# Nanobody swaps against a Mesorhizobium aldehyde-activating protein

The target is an aldehyde-activating protein from Mesorhizobium.

Target sequence: MITRRAECSCGQLSAVCSGEIVRISVCHCLDCKRRTGSAFSCNVRFKEGDVSIQGRAADFTRIGEQGGRVSYSFCPDCGTTVHYRIDTQPGVIAIPVGAFADPSFPPPFQSFYHDSRRCEWVEISAEPLAKIG

Starting nanobody, numbered sequentially along the chain: QWQLVESGGGLVQAGGSLRLSCTASGFTISTYDMAWYRQTAGNEREWVAFIYVRDITVYAKSVKGRFTISRDNAKNTVYLQMNSLKPEDTAVYYCATGAYYKSSDRFPPYWGQGTPVTVSS

Co-folded model of the target and the binder:
């Protein structure tokens, strides 16, 4: 069993993940760029029961035009998002891969908005990689 | 164009079993999350079961232990095996792609037309 620890920049909000990785994906959509301050977001998902959350979190909930609800949990002290949930992806918790701060973290399997919104200078060398959108 | 076509619904007595099938065309299901939803009259569609890309499955509490989602990538088909059926399982069952919605401009989930299931007491 592999145990992985994600935490916010100041360390007080953390997620300990002890199960199988459900998926790892990159998203190039404009909202993901704005929210993360990065050219793209990269997130891993675990089953809810495989994740233990510790620390204090503030929440931000957004309702998309398609009716989906996204609930972000971030450290109120340092601002780092450590985990989030999407109503259209039930039973799993999403964690920004960057919160693990691990250069050996497994590569993504999917890249969303890969053709339509990806910055031209970003190359994702993972194989296999499903390029969607 | 992408299509999802459900089949296998029908009338069954309580305690019985049905197997639903959903065949996809226009895309390959192996790299997508896939799901079954159901809808009763006057209510919104509710999720029943998901199969994520690495074949990790999750189930709604009301069906856990009774229903099994699976897929056959060679046939481009997703299945829902429904055992120990109850009258409250009566609904129109829909196959759908899973979708990632953190922004306002993504593809919606692709839906089939649905297959009705009636469970009599």

All structures and outcomes here are computed predictions, plausible but untested by experiment.

## CDR1, CDR2 and the fringe of CDR3

The first mutant carries T31L in CDR1. Binder T31 rests against target A130 and makes a backbone hydrogen bond to target Q110. Predicted binding is about the same, so the starting sequence remains the working design. Leucine keeps both contacts, probably because the hydrogen bond does not need the threonine side chain.

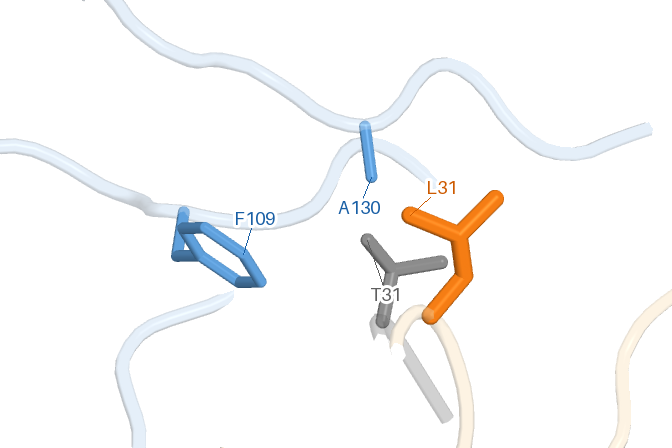
T31L beside target F109 and A130, with the old side chain in gray, the new one in orange and target residues in blue. Here and below, any dashes link polar atoms that lie close in one sampled model; the text counts only contacts that most of the models share.

Next, I56P in CDR2 is paired with Y100K in CDR3. I56 lies against target E20, V22 and K47, while Y100 grazes target R23 and Q89. This mutant is predicted to bind much more weakly and is dropped. It has no reliable pose. Proline may distort CDR2, or lysine may repel target R23, but the two effects cannot be separated.

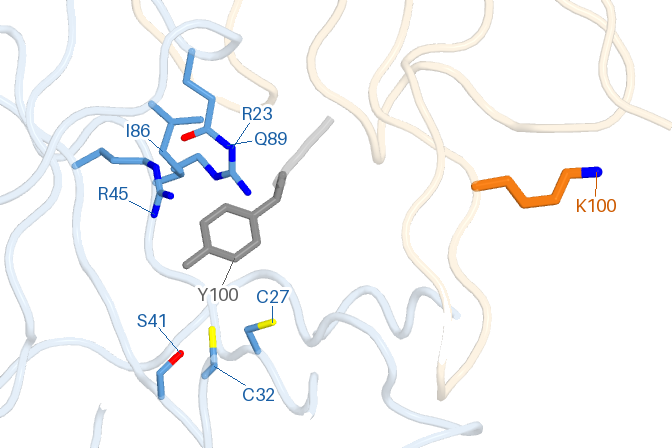
Y100K, laid onto the earlier design's pose, near target R23, R45 and Q89.

F50H and S103T change a CDR2 ring that contacts target P90 and a CDR3 serine that skims target D31 and Y113. The prediction hardly moves, and neither swap is kept. Histidine still meets P90, suggesting that either flat ring serves, and threonine only brushes target E65.

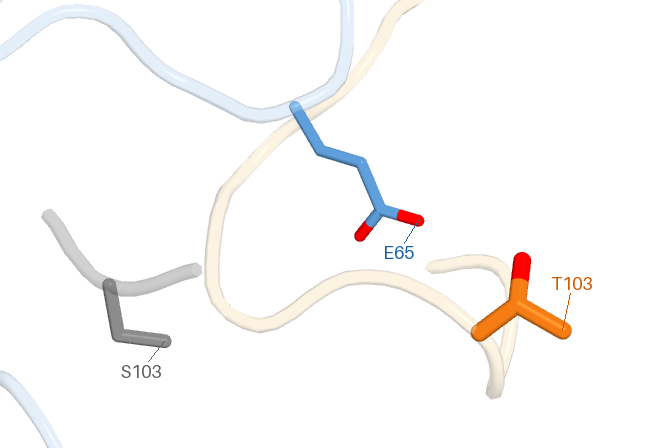
S103T near target E65, with the old binder laid onto the new pose.

Y52L replaces a CDR2 tyrosine that nestles among target V22, Q89 and V92 and hydrogen-bonds to the backbone of target P90. The mutant is predicted to bind much more weakly, so tyrosine stays. The new contacts are uncertain, but leucine has neither the ring nor the hydroxyl, and hydrophobic character alone seems insufficient here.

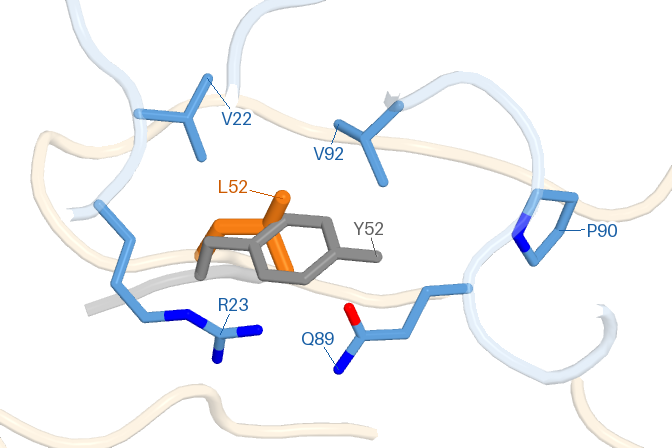
Y52L among target V22, Q89, P90 and V92.

In CDR3, K102V replaces a lysine in faint contact with target N43 and Y84. Modelled binding is essentially unchanged, and the swap is set aside. Valine settles against target C32, a small contact that apparently adds little.

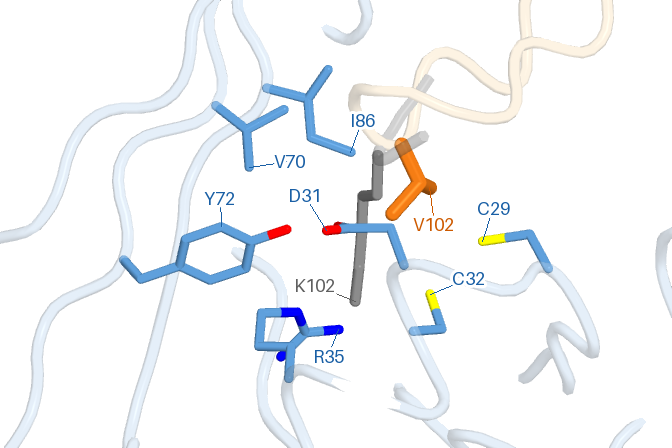
K102V near target C29, D31 and C32.

Y32I and Y100D remove two lightly engaged tyrosines, Y32 near target I132 and Y100 near target R23 and Q89. The pair is predicted to bind about as tightly as the working design and is not adopted. I32 grazes target Q110, while D100 forms salt bridges with target R23 and R45 and a hydrogen bond to Q89. Binder F107 gains a backbone hydrogen bond to target Y113, and binder T57 loses its own to target K47. That loss, or the cost of stripping water from charged groups, may offset the gains.

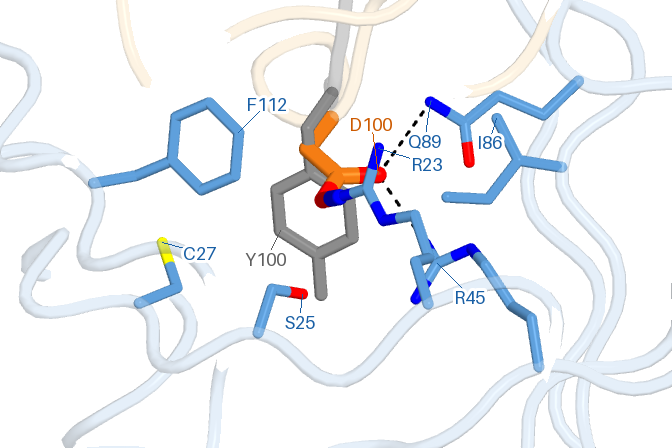
Y100D beside target R23, R45 and Q89.

## CDR2 at the target's V22 and P90 patch

Y52I comes with Y100D, changing the tyrosine at target V22, Q89, P90 and V92 and the one that skims target R23 and Q89. Predicted binding is much weaker, and the mutant is discarded. It cannot be placed with confidence. Since Y100D is tolerated alongside Y32I, losing Y52 is the likelier cause.

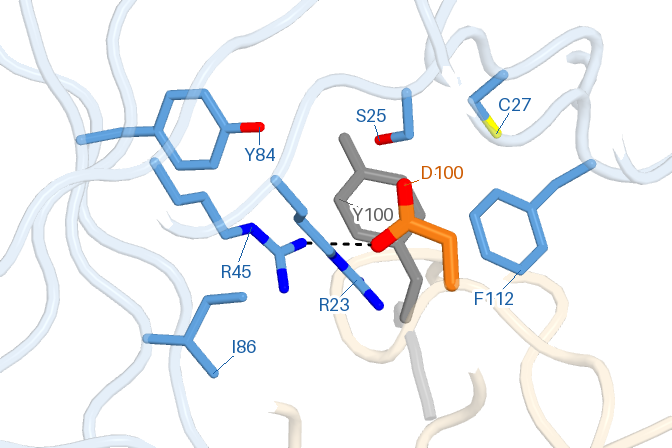
Y100D near target R23, R45 and Y84.

Y52F removes only the hydroxyl from the tyrosine bonded to target P90. It is joined by V58I, at a valine lightly touching target K47, P90 and G91. The mutant is predicted to bind more weakly and is left behind. Its pose is uncertain. The drop is smaller than with Y52L, hinting that ring and hydroxyl both contribute, although V58I may share the blame.

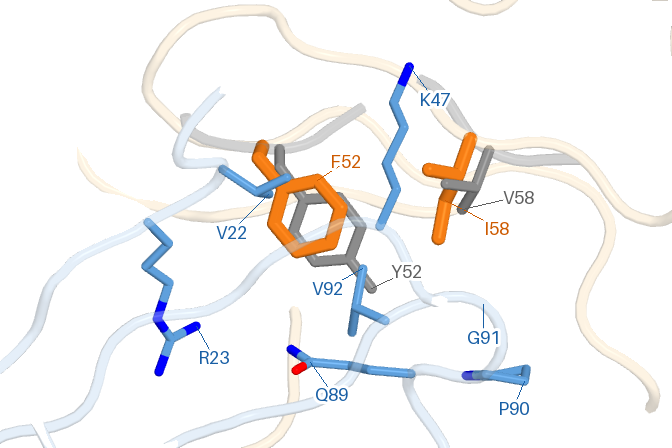
Y52F and V58I near target V22, K47, P90 and G91.

Another mutant combines Y52I, at the same patch, with Y100W, on the edge of target R23 and Q89. It is predicted to bind much more weakly, leaving the working design as it is. No dependable pose emerges. Tryptophan's role is unclear, but every mutant with an aliphatic residue at binder position 52 suffers a large predicted loss.

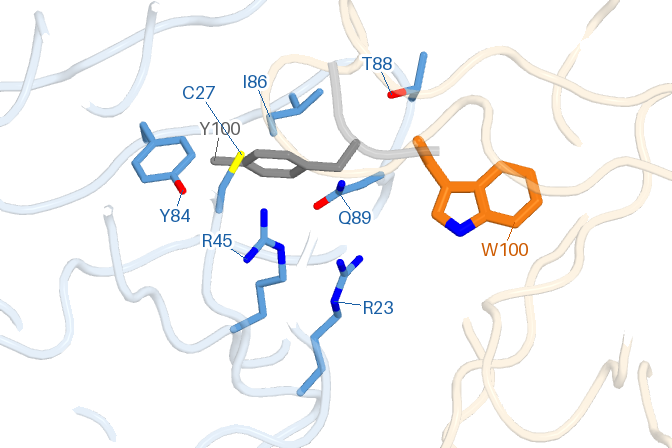
Y100W, laid onto the earlier design's pose, near target R23, R45 and Q89.

## CDR3 along target Q66, F112 and Y113

P108K replaces a proline that only brushes target Q66. This mutant is predicted to bind much more tightly and becomes the working design. Lysine makes just as little contact with Q66, so its own contacts do not explain the gain. The pose shifts, however: binder Y100 now hydrogen-bonds to target R23 and Q110, binder F107 meets target F112, and binder T31 loses its hold on target Q110 and A130. Removing proline's backbone constraint may let CDR3 settle differently.

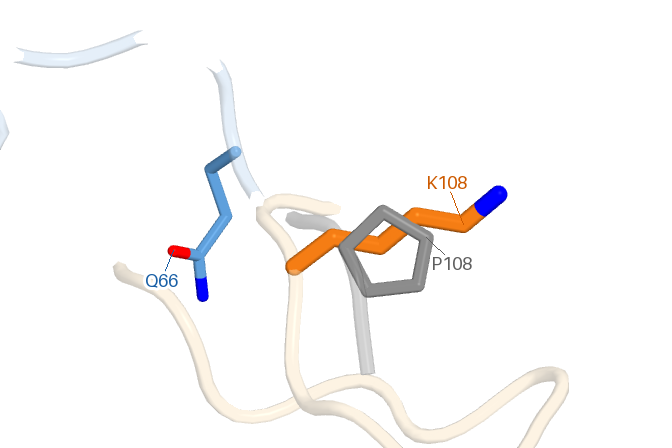
P108K beside target Q66.

On this background, F107Y adds a hydroxyl. F107 lies against target F112, Y113, I132 and G133 and makes a backbone hydrogen bond to target Q66. Expected binding stays level, and phenylalanine is retained. Tyrosine keeps only the Y113 and G133 contacts, a loss that leaves the unchanged outcome unexplained.

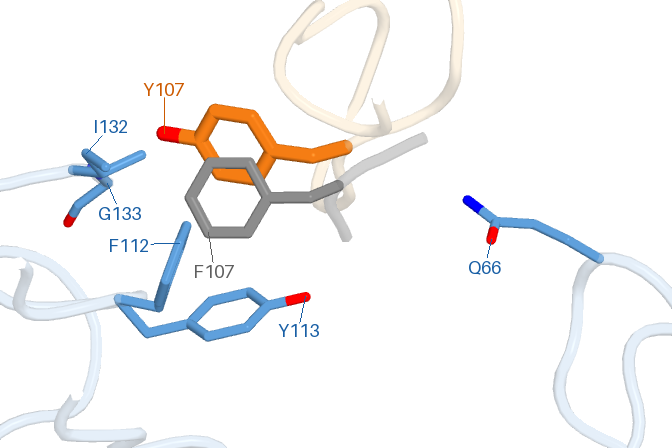
F107Y among target Q66, F112, Y113, I132 and G133.

Y100Q and F107I replace two rings. Y100 hydrogen-bonds to target R23 and Q110 and touches target F112 and I132, part of the surface that F107 also covers. The pair is predicted to bind more weakly and is dropped. Q100 keeps only F112, while I107 contacts target Y113 and I132, with a backbone hydrogen bond to Y113. In the shifted pose, binder T31 regains its contacts and D105 reaches target C29, but V58 leaves target K47. The smaller side chains may cover this hydrophobic surface less well, though neither swap is tested alone.

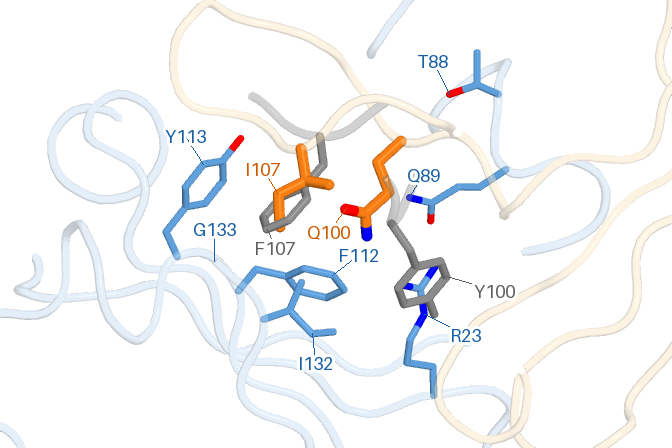
F107I and Y100Q near target R23, F112, Y113 and I132.

A99G and P109I alter an alanine that grazes target Q66 and F112 and a proline with no lasting target contact. There is little change in predicted binding, and neither is carried forward. G99 skims target T88, and I109 finds no steady partner. Binder Y101 takes over from F107 against target Y113, and Y100 loses its hydrogen bond to target R23, so the changes may roughly cancel.

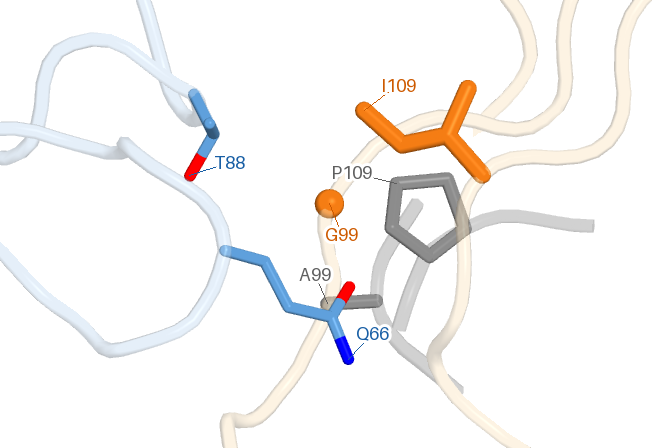
A99G and P109I near target Q66 and T88.

## The surfaces around target F109 and T88

T31L returns, together with R54F in CDR2. T31 now only grazes target Q110, while R54 leans on target F109 and hydrogen-bonds to the backbone of target I21. The mutant is predicted to bind more tightly, and both swaps enter the working design. F54 spreads across target I21, V22, R23 and F109, and L31 restores the backbone bond to Q110 and the contact with target A130. As the pose shifts, binder Y32 and V53 gain contacts, V58 leaves target G91, and Y100 loses both hydrogen bonds. A ring plausibly suits this largely nonpolar patch, but T31L, though neutral earlier, may also help on this background.

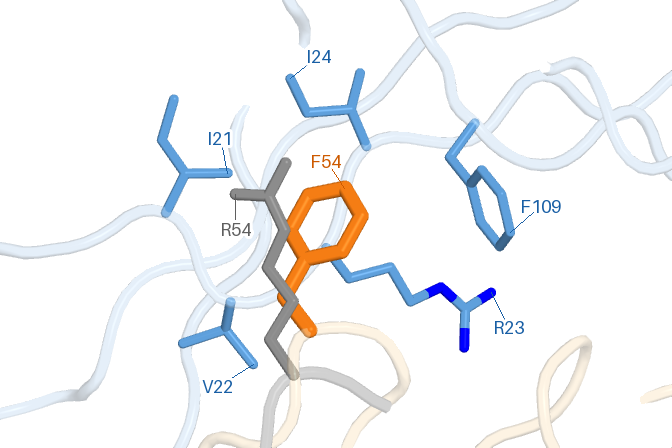
R54F against target I21, V22, R23 and F109.

G98L and P109W enlarge two CDR3 residues, a glycine scarcely touching target T88 and a proline without a steady partner. Predicted binding is tighter, and both swaps are kept. Both new side chains rest on T88, probably filling space the smaller residues leave open. The pose moves, bringing binder V58 onto target G91 and Y100 onto target Y113 and G133. Binder F50 leaves T88, S103 loses a backbone hydrogen bond to Y113, and R106 escapes the like charge of target R62. Neither swap can be credited alone.

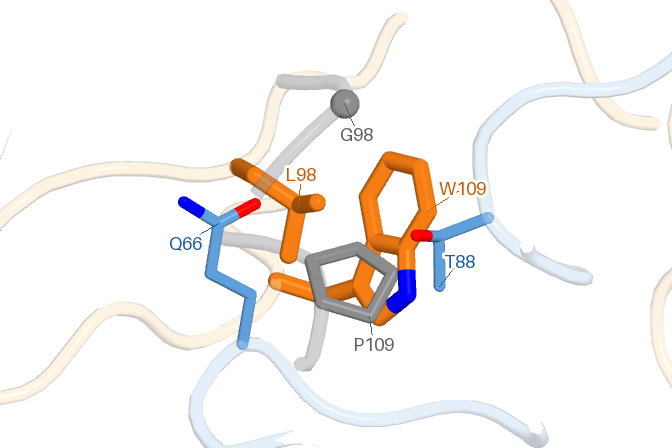
G98L and P109W near target Q66 and T88.

## What this target wants from a binder

The best design carries T31L, R54F, G98L, P108K and P109W. It is predicted to bind much more tightly than the start, with a confidently modelled interface.

Final sequence: QWQLVESGGGLVQAGGSLRLSCTASGFTISLYDMAWYRQTAGNEREWVAFIYVFDITVYAKSVKGRFTISRDNAKNTVYLQMNSLKPEDTAVYYCATLAYYKSSDRFKWYWGQGTPVTVSS

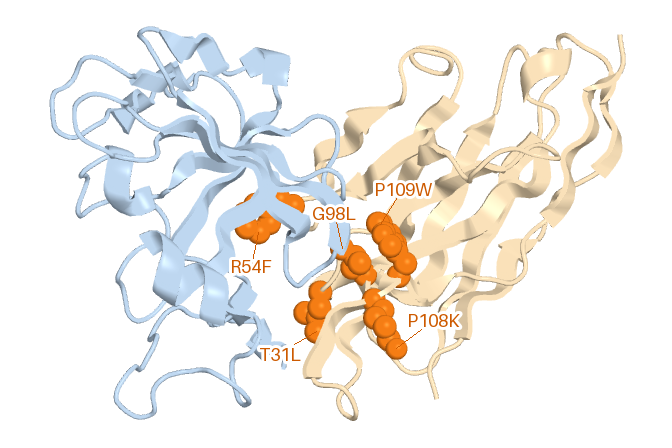
The whole final complex, with the target in pale blue, the binder in pale orange and side chains that differ from the start as orange spheres.

The predictions favor a CDR2 built around tyrosine at binder position 52, with its ring against target V22, Q89 and V92 and its hydrogen bond to the P90 backbone. Nonpolar neighbors support it: binder W47 and F50 on target P90, V53 and F54 on target F109, and I56 on target V22. Histidine also appears acceptable at 50. Polar links in the final model include salt bridges from binder D33 to target R23 and from D105 to target R117, and backbone hydrogen bonds from L31 to target Q110 and from T57 to target K47. D33, T57 and D105 are never varied, so their importance is untested.

In CDR3, the predictions favor lysine over proline at 108, aromatic rings at 100 and 107 around target Y113, and leucine at 98 together with tryptophan at 109 against target T88.

They disfavor replacing Y52, especially with an aliphatic residue, as well as the pairs I56P with Y100K and Y100Q with F107I. Extra polar contacts are a poor guide here: new salt bridges at binder position 100 bring no predicted gain, whereas the paired swaps that add nonpolar bulk near target F109 and T88 are predicted to tighten binding.